Biochemist: The target is a DksA C4-type domain-containing protein from Actinomycetota.

Target sequence: MDPDRARQLLVAERKRIEQALSQRAHEDTGEPADEEDPGNQATELYQDELDEGFADDLREELAAVERAEARLAAGTYGLSVESGKPIPDERLEALPTAERTVEEEQAR

Starting minibinder: SDEGLEEIVETIRKSAKKIKEEIKKGKNLKSNRRKLKDSLIELQRLPAVVKNKKIKKEMEELIEVIKKLLKELRKAMAKKKEKKKKKKQ

Structural biologist: Every structure and every effect on binding here comes from computation rather than measurement.

Biochemist: What does I8F do to the starting design?

Structural biologist: Binder Ile8 only grazes target Val102. By the model, the variant is less likely to bind. Phe8 rests against Val102, but binder Ser1 loses its backbone hydrogen bond to target Glu90, so the ring may disturb the nearby fit.

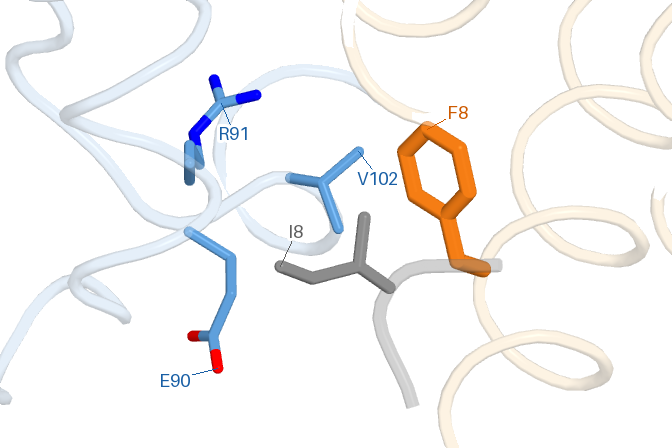
I8F near target Glu90, Arg91 and Val102, with the old side chain gray, the new one orange and target residues blue. Each close-up shows one of several predicted models, with close polar atoms joined by dashes; a bond that most other predictions lack is treated as absent in the text.

Biochemist: And K35M, in helix 2?

Structural biologist: Binder Lys35 lies against target Gln106 and hydrogen-bonds to its backbone. Predicted binding becomes far less likely. No reliable pose emerges, but methionine lacks lysine's hydrogen-bonding amino group, a plausible cause.

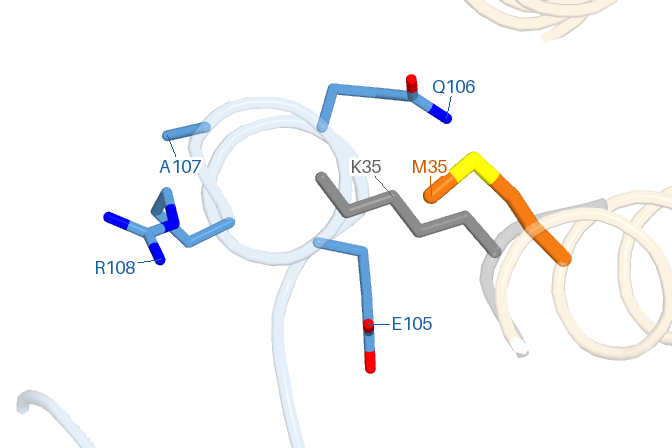
K35M beside target Gln106 and Arg108.

Biochemist: What about R34Y?

Structural biologist: Binder Arg34 forms a salt bridge with target Glu105 and hydrogen-bonds to the target backbone at Glu105 and Arg108. The model finds this variant less likely to bind. Tyr34 merely leans on Glu105, probably a poor exchange for those polar contacts.

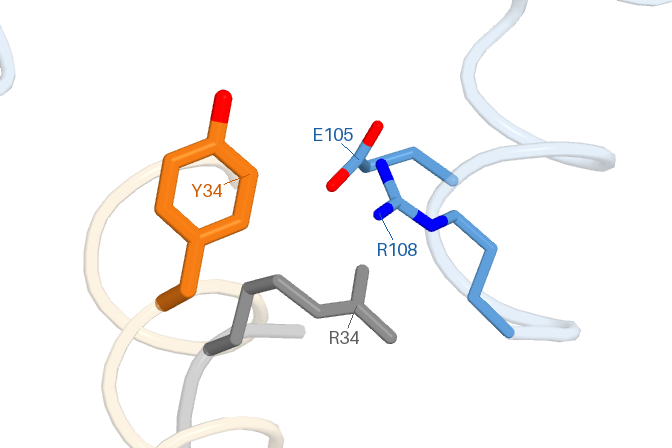
R34Y beside target Glu105 and Arg108.

Biochemist: Suppose T11V, N32L, E42D and K85E come together?

Structural biologist: Binder Thr11 contacts target Val102, Glu103 and Gln106, while binder Glu42 pairs with target Arg91 and touches Leu95. The other two make no lasting contact. The combination is much less likely to bind in the model, and its placement is uncertain. Losing the hydroxyl or shortening the acid could matter, but neither effect is isolated.

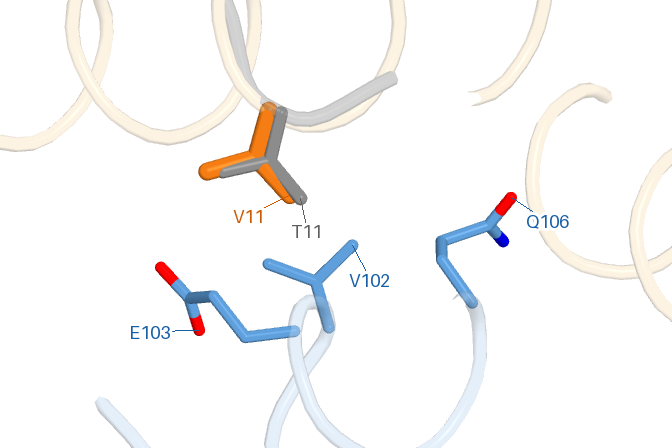
T11V, overlaid on the earlier pose, near target Val102, Glu103 and Gln106.

Biochemist: How does G4T fare?

Structural biologist: Binder Gly4, in helix 1, has no stable contact with the target. This variant is predicted to be more likely to bind and becomes the running best. Thr4 sits against target Pro88 and Glu90, probably filling space that glycine leaves empty. The pose also shifts: binder Arg34 trades target Glu105 for Asp57 and Glu60, and binder Glu42 reaches target Ala94.

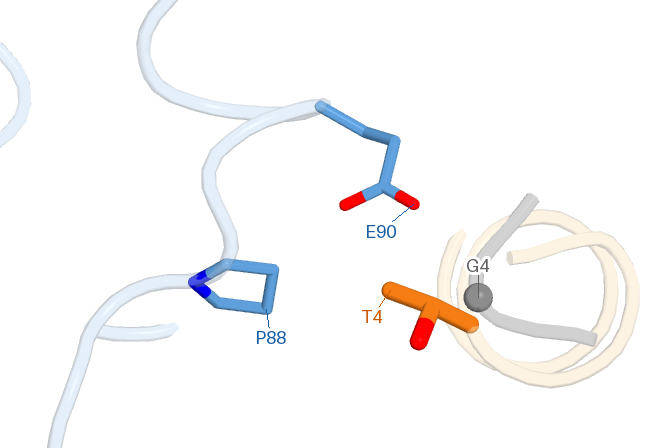
G4T beside target Pro88 and Glu90.

Biochemist: With G4T carried forward, what does I8F do?

Structural biologist: Binder Ile8 now rests on target Val102. Binding is far less likely, by the model. Phe8 keeps that contact, but binder Thr4 and Leu5 come off target Glu90, suggesting that the ring displaces the start of the helix.

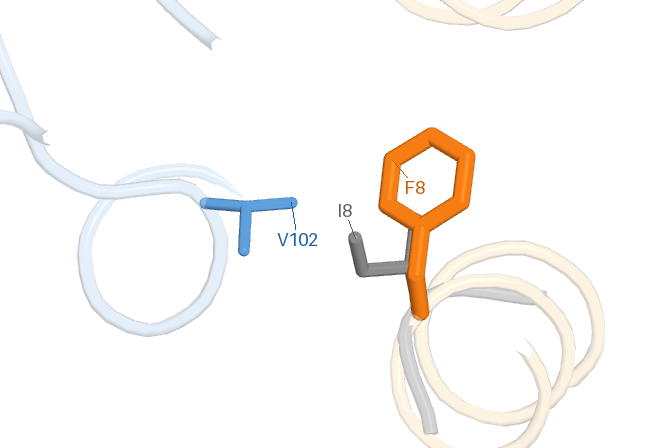
I8F near target Val102, with the old binder overlaid on the new pose.

Biochemist: What of R33H, R34K, S39N and E42L together?

Structural biologist: Binder Arg33 and Arg34 pair with target Asp57, the latter also with Glu60. Binder Ser39 hydrogen-bonds to target Gln106, and binder Glu42 meets target Arg91, Ala94 and Leu95. The computed likelihood of binding falls sharply. In a shifted pose, Asn39 keeps the hydrogen bond, but the other three positions lose their salt bridges. That probably hurts, though no single substitution can be blamed.

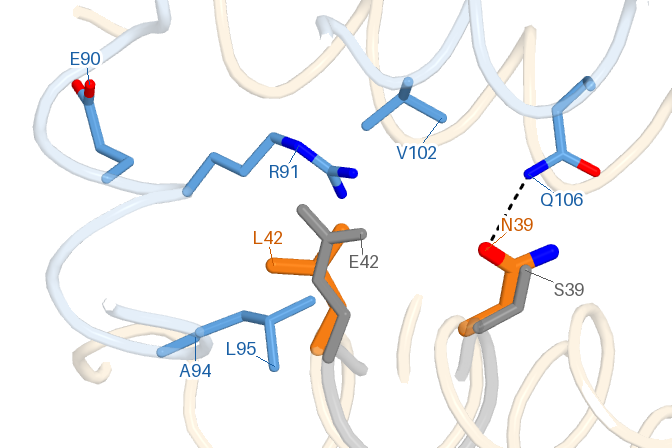
E42L and S39N near target Arg91, Ala94, Leu95 and Gln106.

Biochemist: And T11R alone?

Structural biologist: Binder Thr11 nestles among target Val102, Glu103 and Gln106. The model makes this variant far less likely to bind and cannot place it reliably. Arginine may be too large here, despite the nearby acid.

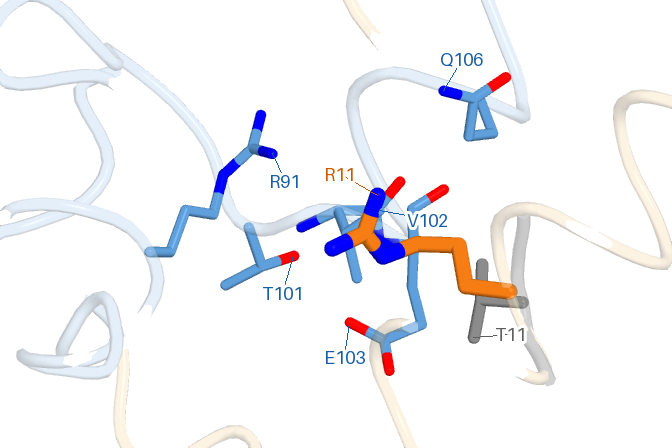
T11R, overlaid on the earlier pose, near target Val102, Glu103 and Gln106.

Biochemist: What happens with I8L?

Structural biologist: Binder Ile8's partner is still target Val102. With leucine, predicted binding is much less likely. Leu8 also touches Val102, but binder Thr4 leaves target Glu90. That small change hardly explains so large a drop, although both leucine and phenylalanine lack isoleucine's beta branch, so shape may matter.

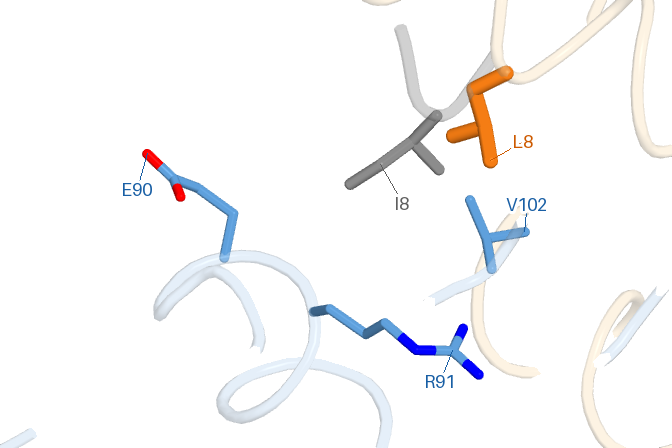
I8L near target Glu90, Arg91 and Val102.

Biochemist: How about I12A, R33L, R34L and K37E?

Structural biologist: Binder Ile12 brushes target Val102, and all three basic residues form salt bridges with target Asp57. This set comes out far less likely to bind in the model, with no dependable pose. Removing positive charges and adding a negative one opposite an acidic patch is a plausible cause, but the effects cannot be separated.

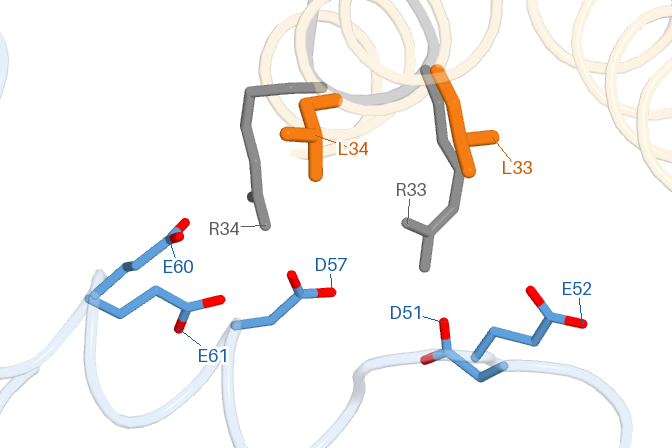
R34L and R33L, overlaid on the earlier pose, near target Asp57, Glu60 and Glu61.

Biochemist: What does S1D do?

Structural biologist: Binder Ser1 hydrogen-bonds through its backbone to target Glu90. The modelled chance of binding drops. That bond disappears and Asp1 sits close to Glu90, so the two acids probably repel.

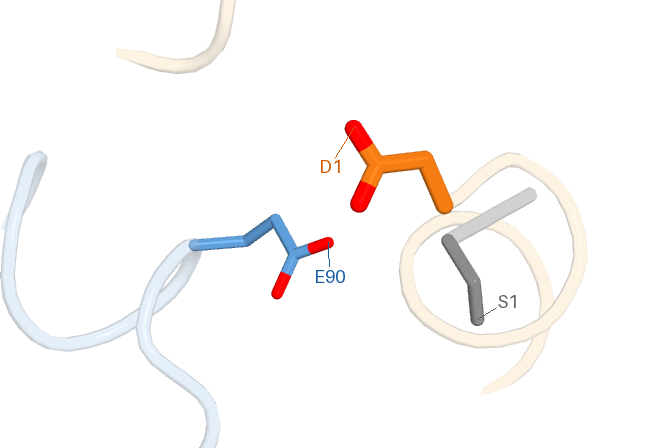
S1D beside target Glu90.

Biochemist: And T4R?

Structural biologist: Binder Thr4 lies against target Pro88 and Glu90. The variant is less likely to bind than the running best, by the model. Arg4 only skims them, and binder Ser1 and Leu5 lose Glu90. A close fit seems to count for more here than an opposite charge.

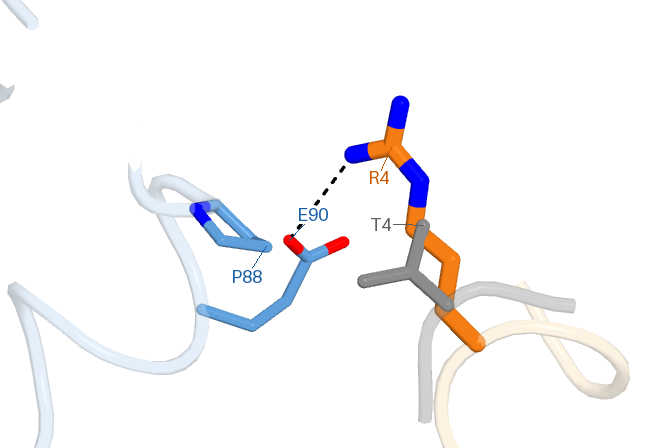
T4R beside target Pro88 and Glu90.

Biochemist: What about E42R?

Structural biologist: Binder Glu42 forms a salt bridge with target Arg91 and touches Ala94 and Leu95. The prediction is that binding becomes far less likely. There is no trustworthy pose, but the reversal would presumably turn attraction to Arg91 into repulsion.

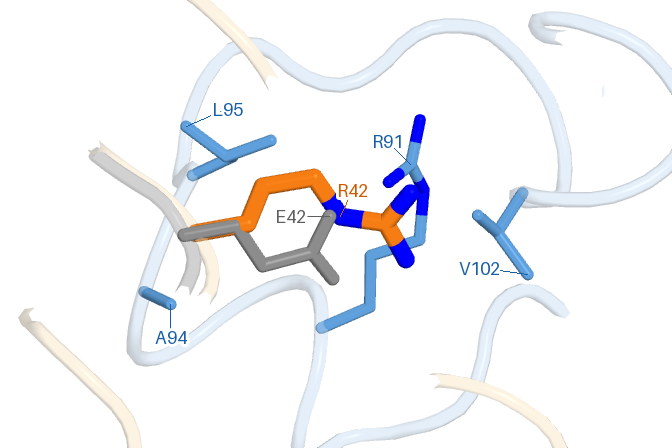
E42R, overlaid on the earlier pose, near target Arg91, Ala94 and Leu95.

Biochemist: How does T4K compare with the running best?

Structural biologist: It replaces the binder threonine resting on target Pro88 and Glu90, and the model rates it less likely to bind. Lys4 hardly reaches either. Like arginine, it is probably too long and flexible to settle there.

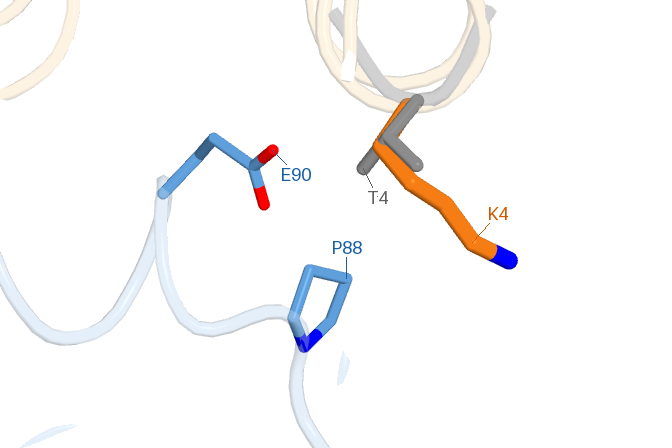
T4K beside target Pro88 and Glu90.

Biochemist: And K35R?

Structural biologist: Binder Lys35 now hydrogen-bonds to the target backbone at Gln106 and Arg108. Arginine lowers the predicted likelihood of binding. It keeps only the Arg108 bond and lies near that residue's positive charge, while binder Ser15 and Ser39 lose their bonds to target Gln106. Lysine's smaller tip seems to suit this network.

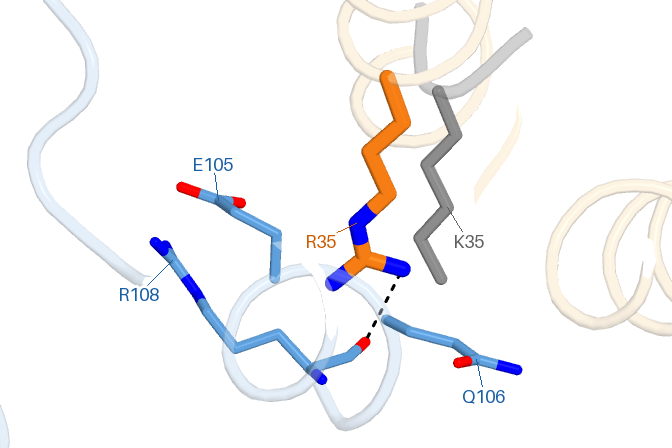
K35R near target Glu105, Gln106 and Arg108.

Biochemist: What comes of D38E?

Structural biologist: In the running best, binder Asp38 just brushes target Leu95. By the model, the variant is more likely to bind, so D38E is carried forward with G4T. Glu38 forms a salt bridge with target Arg91 and lies against Leu95 and Glu105. The extra methylene probably supplies the reach, outweighing the like charge of Glu105 and the loss of binder Arg34's bridges to target Asp57 and Glu60.

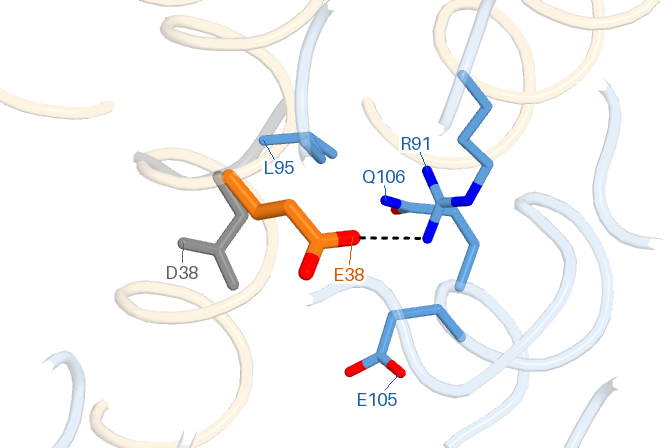
D38E near target Arg91, Leu95 and Glu105.

Biochemist: What about K30Q, S31N, I41M and A78K together?

Structural biologist: Binder Ser31 hydrogen-bonds to the backbone of target Arg108, and binder Ile41 touches target Leu95. The other two have no persistent partner. Binding is more likely in the model, making this the running best. Asn31 and Met41 keep the same contacts, and Gln30 and Lys78 add none, so the contacts do not explain the gain.

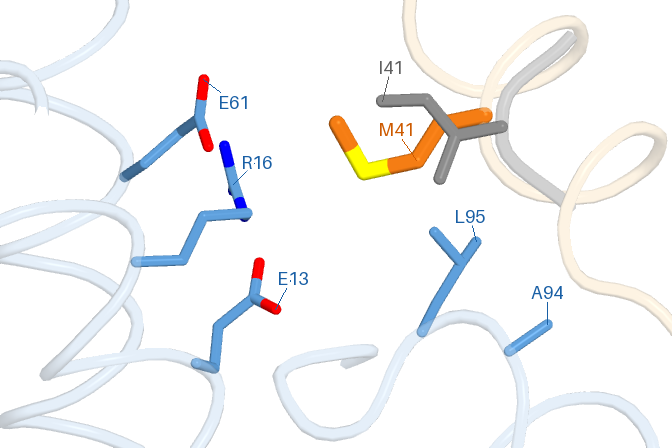
I41M near target Ala94 and Leu95.

Biochemist: Which design is best overall?

Structural biologist: The one carrying G4T, K30Q, S31N, D38E, I41M and A78K. The model is confident of its interface and finds it far more likely to bind than the start.

Final sequence: SDETLEEIVETIRKSAKKIKEEIKKGKNLQNNRRKLKESLMELQRLPAVVKNKKIKKEMEELIEVIKKLLKELRKAMKKKKEKKKKKKQ

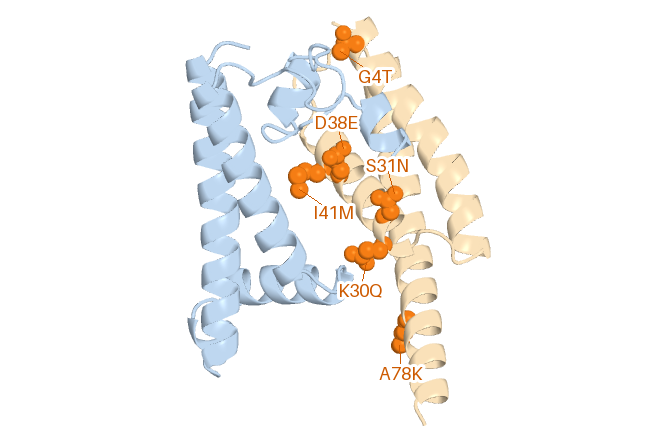
The final complex, with the target pale blue, the binder pale orange and side chains that differ from the start as orange spheres.

Biochemist: So what does this target want from a binder?

Structural biologist: On binder helix 1, the predictions favor compact, beta-branched side chains: Thr4 against target Pro88 and Glu90, and Ile8 and Thr11 against target Val102. On helix 2, they favor glutamates at 38 and 42 for target Arg91, and a hydrophobic residue at 41 for target Leu95. Binder Lys35, Ser15 and Ser39 supply hydrogen bonds around target Gln106, while binder Arg33, Arg34 and Lys37 offer positive charge to target Asp57 and Glu105.

The predictions disfavor an acid at binder position 1, long basic side chains at 4 or 11, leucine or phenylalanine at 8, tyrosine at 34, methionine or arginine at 35, and charge reversal at 42. Even between chemically similar residues, length and branching appear to matter against this surface.